Student: How does a small helical binder grip a surface where greasy side chains and exposed backbone lie between patches of opposite charge? That is the problem on KstR2, a bacterial HTH-type transcriptional repressor.

The target sequence is: MPTPPSPHHRPKAPDAVRQALLQSASDVISQRGLAGFTVQDVARGAGVSKGALFHHFASKQALLDAALQAVLGQFWDQVQALMQADPEPWGRFSRAYVRATFDNLLDPACDSPGFSLGTCFDSALMTPWRAWLRARLAEHPAETSMPRLLAARCVADGYWLQAYGTPLHGQQRDEAIALSREALRLCTPD

The starting minibinder is: MKKKRYINALIYSYQTFEKDLDYYIEVIENGGSSDIAKRVAKRLVKRSARRYLRAQRRFIRYLR

The two are predicted to dock like this:
């Protein structure tokens, strides 16, 4: 019969500890960028020891890879939900992709990880990001090469490549709103 | 006609960025690549990414 853990060191449910670590990693990246990212800060934010963190993630790089996949998975869940709610079959995927992207950028309650072009290169995240994107686009081959739909997603991807640790405001927000309207128009039947 | 030109520039610059990114990934995954080759490939993809983001900003200005 297993001995119950102490209250201070009692393991959470397996998914709960892992999710707390991934949420803490996202928070640390959003506030300090990838350059300021440390496993110590992530463990502290999740309420666990550094040793407990390494029980779940073999290395700092493994934690970063998982944090990226969690952000991308959440984004993909949003895309799927928007597609399921959208009655118009033409451009449905690209429209959902564009809308999910800008919903995250424009929502003051949404924290995006500080994934920028430079920090992704410095943290070896471009390969998993590129592999993920290619796999997701392959699920929608009718839309991936169509020029209007590609242009709309290219508009969205430009914001993915820029670091936005906080919601857009001021002129940047106005520009994003204007660009999102045109991208959505490109994804709408004439 | 001007909108189509901005859209085409955006697509072209994005596709150039994609090619440079795929090359960079190939270089960093090749165990025989020199540090110089890795730095050059990284610089090239950063340059094409900046050109792509510039094409996006030009499109924003056109929409105003």
């Amino acid at each position: 019969m297993p001995t119950p853990p102490s209250p201070h060191h009692r393991p959470k449910a397996p998914d709960a500890v892992r999710q707390a670590l991934l949420q803490s990693a996202s928070d640390v990246i959003s506030q300090r960028g990838l350059a300021g990212f440390t496993v110590q800060d992530v463990a502290r934010g999740a309420g666990v020891s550094k040793g407990a963190l390494f029980h779940h993630f073999a290395s700092k790089q493994a934690l970063l890879d998982a944090a990226l996949q969690a952000v991308l998975g959440q984004f993909w869940d949003q895309v799927q939900a928007l597609m399921q709610a959208d009655p118009e079959p033409w451009g449905r995927f690209s429209r959902a992709y564009v809308r999910a992207t800008f919903d995250n950028l424009l929502d003051p309650a949404c924290d995006s990880p500080g994934f920028s072009l430079g920090t992704c290169f410095d943290s070896a995240l471009m390969t998993p990001w590129r592999a993920w994107l290619r796999a997701r686009l392959a699920e929608h081959p009718a839309e991936t090469s169509m020029p209007r739909l590609l242009a709309a997603r290219c508009v969205a991807d430009g914001y993915w490549l820029q670091a936005y640790g906080t919601p857009l405001h001021g002129q940047q927000r106005d520009e994003a709103i204007a660009l999102s309207r045109e991208a959505l128009r490109l994804c709408t039947p004439d | 006609m001007k909108k189509k030109r901005y859209i085409n520039a955006l697509i072209y610059s994005y596709q150039t960025f994609e090619k440079d990114l795929d090359y960079y990934i190939e270089v960093i995954e090749n165990g025989g690549s020199s540090d110089i080759a890795k730095r050059v490939a990284k610089r090239l993809v950063k340059r094409s990414a900046r050109r792509y983001l510039r094409a996006q900003r030009r499109f924003i200005r056109y929409l105003r």

Tutor: Every structure and binding outcome here is a computed prediction, with nothing measured. The binder lays two helices across the target's Phe121 and the stretch from Cys154 to Gln162, with Arg130 on one flank and Glu182 on another. Residues numbered above 100 are the target's, and the rest are the binder's. Each trial alters the best design so far, the template.

Student: Is the variant with isoleucine 7 to tyrosine, tyrosine 14 to tryptophan and leucine 63 to threonine a gain or a loss?

Tutor: A large predicted loss. In the first helix, Tyr7 reaches Leu186, and Trp14 rests on Cys154 and Asp157 without tyrosine's hydrogen bond. In the second, Thr63 gives up Leu179. Lost hydrophobic cover may matter, but no substitution is isolated.

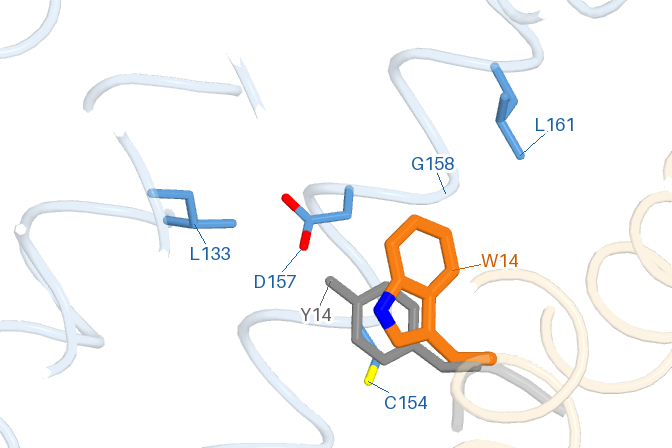
Tyrosine 14 to tryptophan near Cys154 and Asp157, with the old side chain gray, the new one orange and target residues blue. These views use one predicted model apiece and draw its polar contacts as dashes; the discussion ignores those that don't recur across predictions.

Student: Does affinity rise or fall with glutamate 18 to glutamine, aspartate 22 to asparagine and lysine 46 to tyrosine?

Tutor: Neither, by prediction, so the template stays. Salt bridges to Arg130 and Arg134 give way to hydrogen bonds with Arg130, while Tyr46 keeps Phe121 and adds Leu117. Neutral amides may suffice here, or the added packing may compensate.

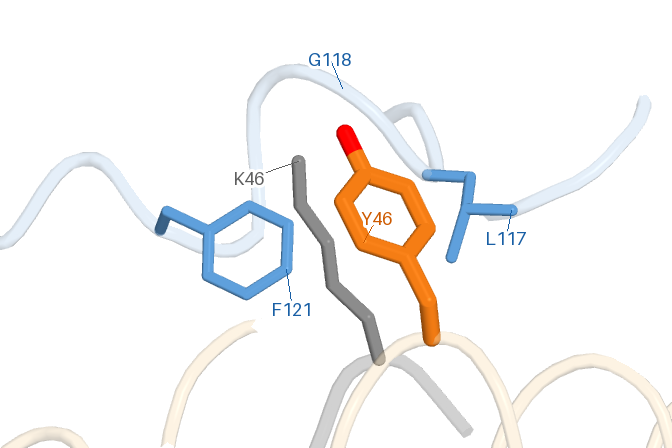
Lysine 46 to tyrosine beside the target's Leu117 and Phe121.

Student: What do tyrosine 14 to histidine, glutamine 15 to leucine and phenylalanine 59 to histidine do to binding?

Tutor: They weaken predicted binding. His14 loses the bond to Asp157, and Leu15 finds no steady partner. Phe59 covers Val155, Leu179 and Glu182, whereas His59 only grazes Glu182, suggesting that a smaller, polar ring suits this patch poorly.

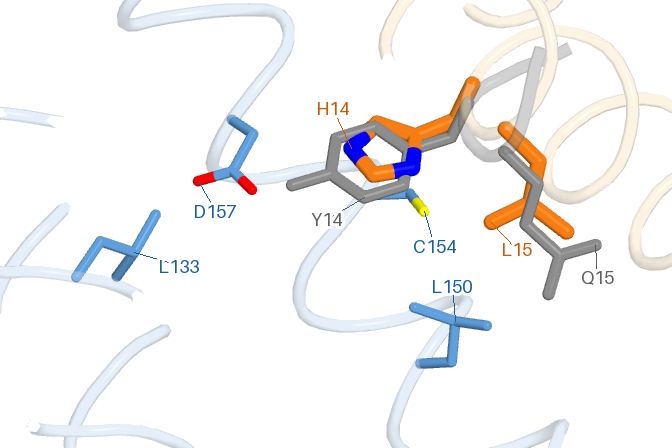
Tyrosine 14 to histidine and glutamine 15 to leucine near the target's Leu150, Cys154 and Asp157.

Student: Is combining glutamate 18 to leucine, isoleucine 25 to leucine and tyrosine 52 to phenylalanine a gain or a loss?

Tutor: A wash in the prediction, so none is kept. Leu18 trades the Arg130 salt bridge for contact with Trp129, and Leu25 shifts from Thr127 to Ser123 and Met126. Phe52 loses Leu161 and the hydrogen bonds to the backbone of Cys154 and Gly158. New packing perhaps offsets the missing polar contacts.

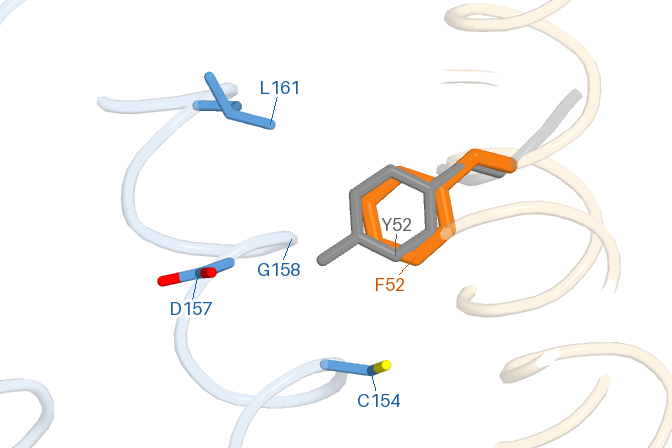
Tyrosine 52 to phenylalanine beside the target's Cys154, Gly158 and Leu161.

Student: Does the template gain or lose affinity with lysine 42 to leucine, glutamine 56 to glutamate and isoleucine 60 to tyrosine?

Tutor: It gains predicted affinity, and all three carry forward. Tyr60 adds Ala178 to the contacts with Glu175 and Leu179. Glu56 lies against Val155 and Gly158, its backbone partner for hydrogen bonding now Tyr159 instead of Val155. Leu42 gives up Phe121 and the Asp122 salt bridge, and Tyr14 loses its Asp157 bond, so those links seem dispensable. The broader ring at 60 may help, though the credit is shared.

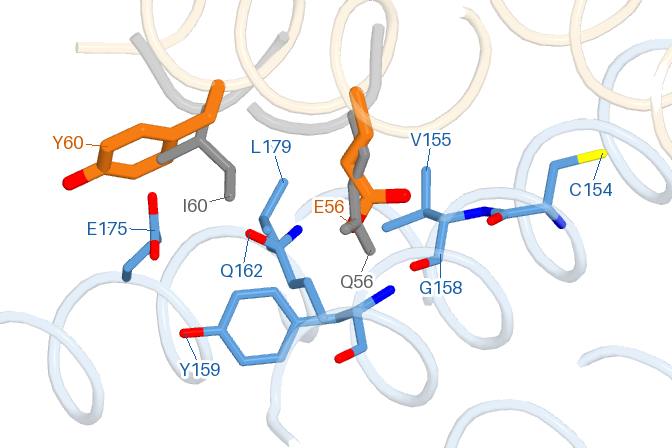
Glutamine 56 to glutamate and isoleucine 60 to tyrosine near the target's Val155, Tyr159, Glu175 and Leu179.

Student: What happens with isoleucine 11 to serine, aspartate 22 to tryptophan and glutamate 56 to tyrosine?

Tutor: Predicted binding weakens sharply, and the binder cannot be placed reliably. Judging from the template alone, serine would strip hydrophobic cover from Pro147, Leu150 and Ala151, tryptophan would cancel two salt bridges, and tyrosine might crowd Gly158.

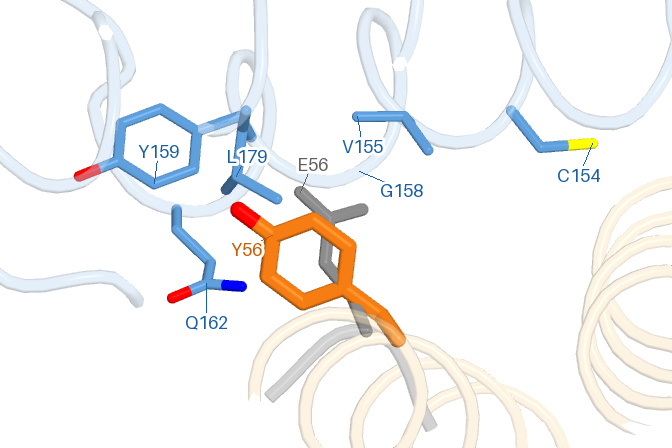
Glutamate 56 to tyrosine near the target's Val155, Gly158 and Tyr159.

Student: Do isoleucine 11 to aspartate, glutamate 56 to arginine and leucine 63 to tyrosine make a gain or a loss?

Tutor: A large computed loss, with no trustworthy arrangement to inspect. Asp11 would bring charge to a nonpolar patch, where shedding water is costly, and Arg56 may be too long for glutamate's place.

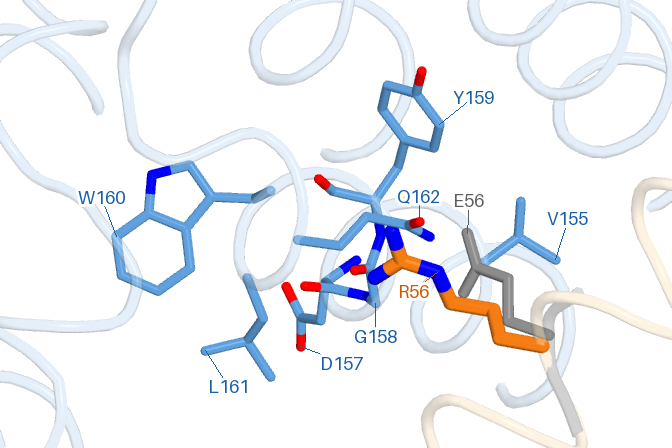
Glutamate 56 to arginine, overlaid on the template's pose, near the target's Gly158, Tyr159 and Gln162.

Student: Which way does affinity move with glutamate 18 to arginine, lysine 46 to phenylalanine and tyrosine 52 to tryptophan?

Tutor: Far down, as modelled, leaving the binder's position uncertain. Arg18 would replace attraction to Arg130 with repulsion, and Trp52 may not fit where tyrosine meets the target's backbone.

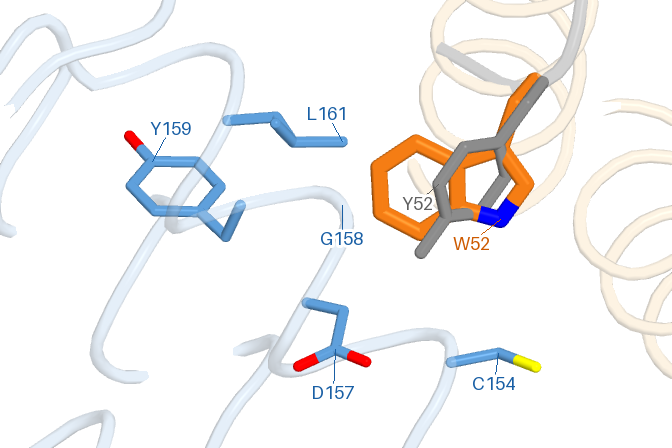
Tyrosine 52 to tryptophan, overlaid on the template's pose, near the target's Cys154 and Gly158.

Student: What do isoleucine 11 to leucine, tyrosine 52 to phenylalanine and leucine 63 to alanine do?

Tutor: They greatly weaken expected binding. Leu11 and Ala63 keep their predecessors' partners, while Phe52 again loses its backbone bonds and Leu161. Since Phe52 also appears in a neutral trial, the contacts don't explain so large a drop.

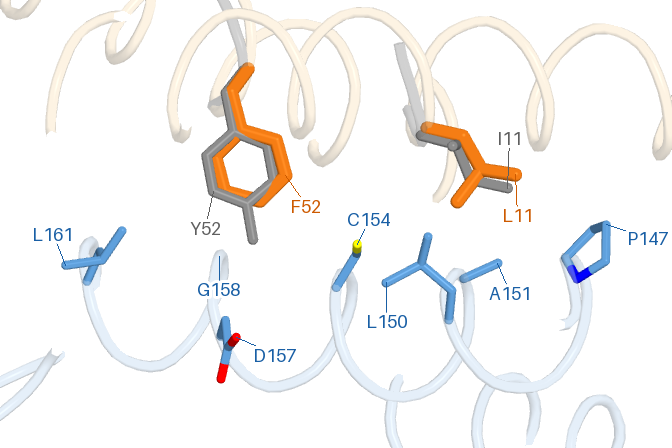
Tyrosine 52 to phenylalanine and isoleucine 11 to leucine near the target's Pro147, Leu150, Cys154 and Gly158.

Student: Is the variant with leucine 10 to methionine, phenylalanine 17 to leucine and leucine 53 to tyrosine a gain or a loss?

Tutor: A heavy predicted loss, without a dependable pose. In the template, Leu10 touches Cys154, and both Phe17 and Leu53 touch Leu161. Reshaping them together may disrupt that shared packing.

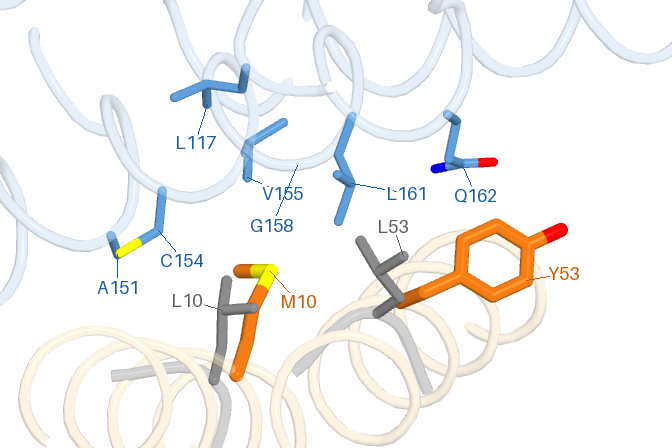
Leucine 53 to tyrosine and leucine 10 to methionine near the target's Cys154, Leu161 and Gln162.

Student: Does affinity rise or fall with leucine 10 to methionine, phenylalanine 59 to methionine and leucine 63 to proline?

Tutor: Computed affinity falls steeply. Met10 adds Ala151 and Val155, but Met59 loses Val155, and Pro63 only brushes Glu182 and Arg185. Proline, lacking a backbone amide hydrogen, may also fray the helix end.

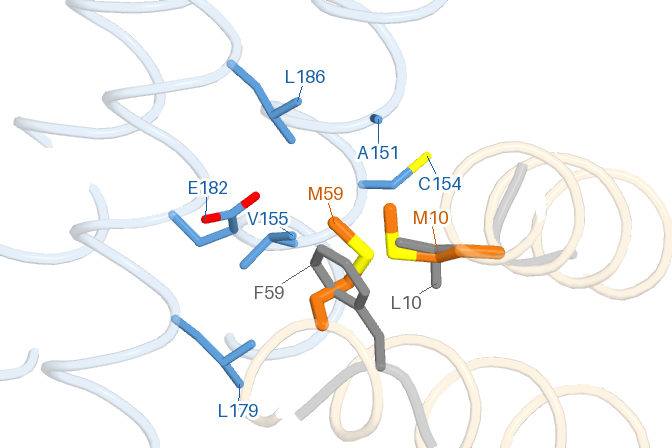
Leucine 10 to methionine and phenylalanine 59 to methionine near the target's Ala151, Val155 and Glu182.

Student: How does binding respond to glutamine 15 to leucine, tyrosine 24 to valine and glutamate 56 to threonine?

Tutor: It is predicted to weaken greatly. Position 15 stays marginal, Val24 loses tyrosine's faint touch on Phe121, and Thr56 loses both close packing and the Tyr159 bond. Threonine is probably too short to span that gap.

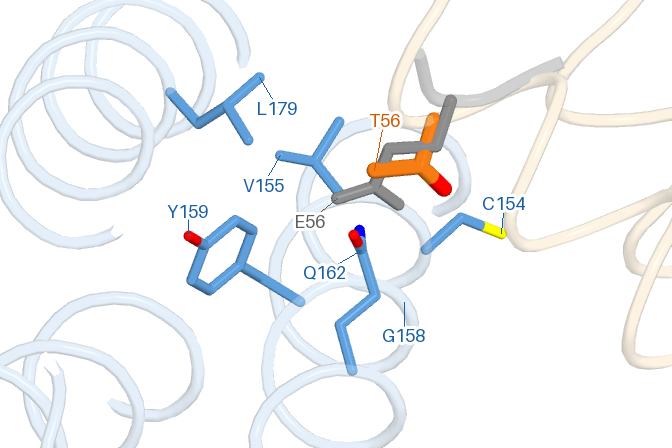
Glutamate 56 to threonine near the target's Val155, Gly158 and Tyr159.

Student: Do lysine 3 to valine, leucine 10 to methionine and glutamate 56 to valine bring a gain or a loss?

Tutor: A large modelled loss. Val3 forfeits the Glu182 salt bridge, and Val56 scarcely reaches Cys154 and Val155, although Met10 again broadens its contacts. Valine resembles threonine in shape, which supports the inference that position 56 needs reach.

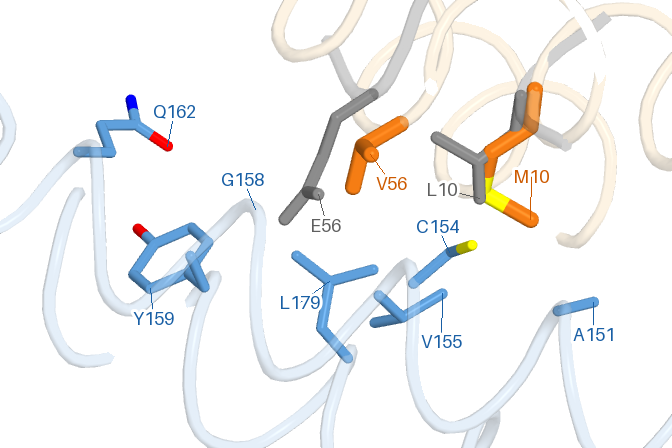
Glutamate 56 to valine and leucine 10 to methionine near the target's Ala151, Cys154 and Val155.

Student: Is affinity gained or lost with phenylalanine 17 to leucine, glutamate 29 to arginine and tyrosine 52 to phenylalanine?

Tutor: Much predicted affinity is lost. Leu17 leaves Phe121 and hardly meets Leu161, Arg29 drops a hydrogen bond to Thr127, and Phe52 lacks its backbone bonds. Bridging Phe121 and Leu161 may take a full ring at 17.

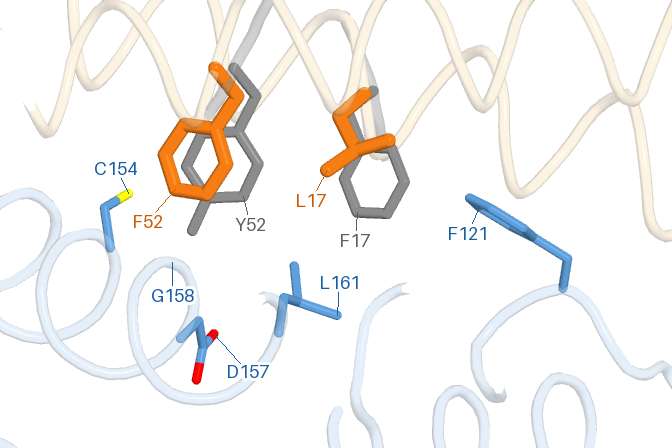
Tyrosine 52 to phenylalanine and phenylalanine 17 to leucine near the target's Phe121, Gly158 and Leu161.

Student: What do isoleucine 7 to alanine, leucine 21 to phenylalanine and leucine 53 to proline do to binding?

Tutor: They weaken it severely in the prediction, and no convincing placement emerges. Proline probably distorts the second helix where Leu53 meets Gly158, Leu161 and Gln162, while Phe21 might crowd leucine's partners, Met126 and Arg130.

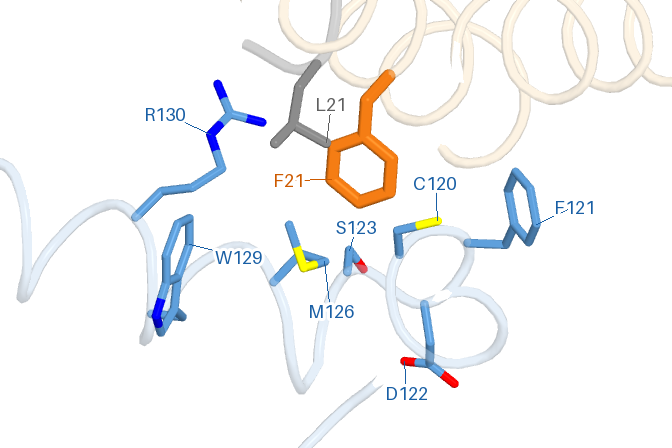
Leucine 21 to phenylalanine near the target's Met126, Trp129 and Arg130.

Student: Is combining tyrosine 24 to tryptophan, valine 45 to alanine and leucine 53 to phenylalanine a gain or a loss?

Tutor: A predicted gain, and all three enter the template. Where Tyr24 skims Phe121, Trp24 settles against Phe121, Ser123 and Met126. Ala45 still touches Phe121, and Phe53 adds Gly118 to leucine's partners. The larger rings plausibly fill space around this target loop, though neither is tested alone.

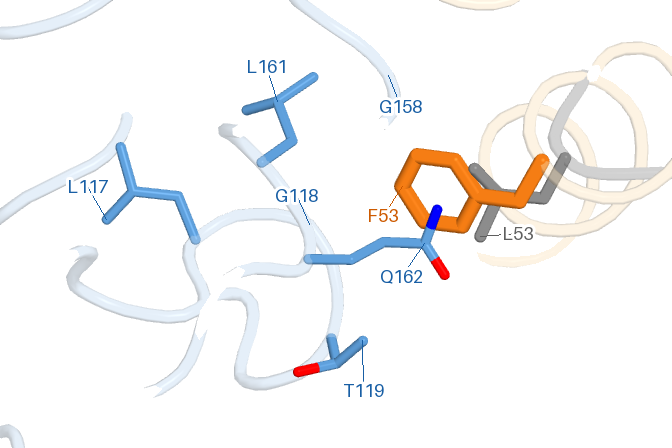
Leucine 53 to phenylalanine near the target's Gly118, Gly158, Leu161 and Gln162.

Student: Which design is best overall?

Tutor: The predictions favor this template, which differs from the start by Trp24, Leu42, Ala45, Phe53, Glu56 and Tyr60 and has a confidently modelled interface.

Its sequence is: MKKKRYINALIYSYQTFEKDLDYWIEVIENGGSSDIAKRVALRLAKRSARRYFRAERRFYRYLR

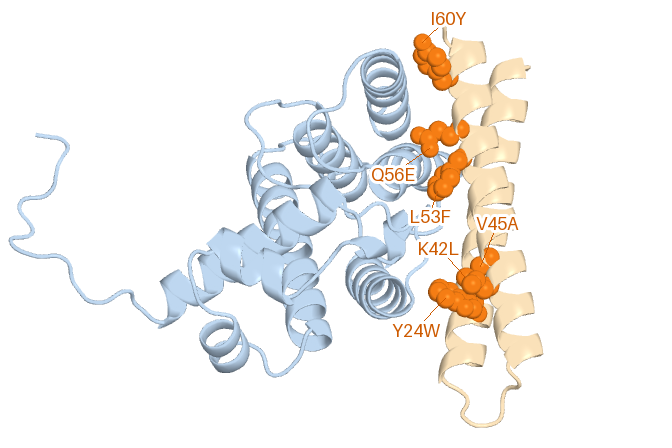
The whole final complex, with the target pale blue, the binder pale orange and side chains that differ from the start as orange spheres.

Student: So what does this target want from a binder?

Tutor: The predictions favor broad aromatic packing: Phe17 and Trp24 around the target's Phe121, Tyr52 and Phe53 over Gly158, and Phe59 and Tyr60 on Leu179. Aliphatic Leu10, Ile11 and Leu21, along with Tyr14, cover neighboring nonpolar surface. Position 56 appears to suit an unbranched polar side chain of glutamate's or glutamine's length. Acids at 18 and 22 pair with the target's arginines and Tyr52 bonds to its backbone, though each is replaced in a neutral trial.

The predictions disfavor combinations with short branched or very large residues at 56, polar residues at 11, arginine at 18, smaller side chains at 17 or 59, methionine at 10, replacements for Leu63, or proline in the second helix. Because substitutions always come in groups, each preference remains an inference.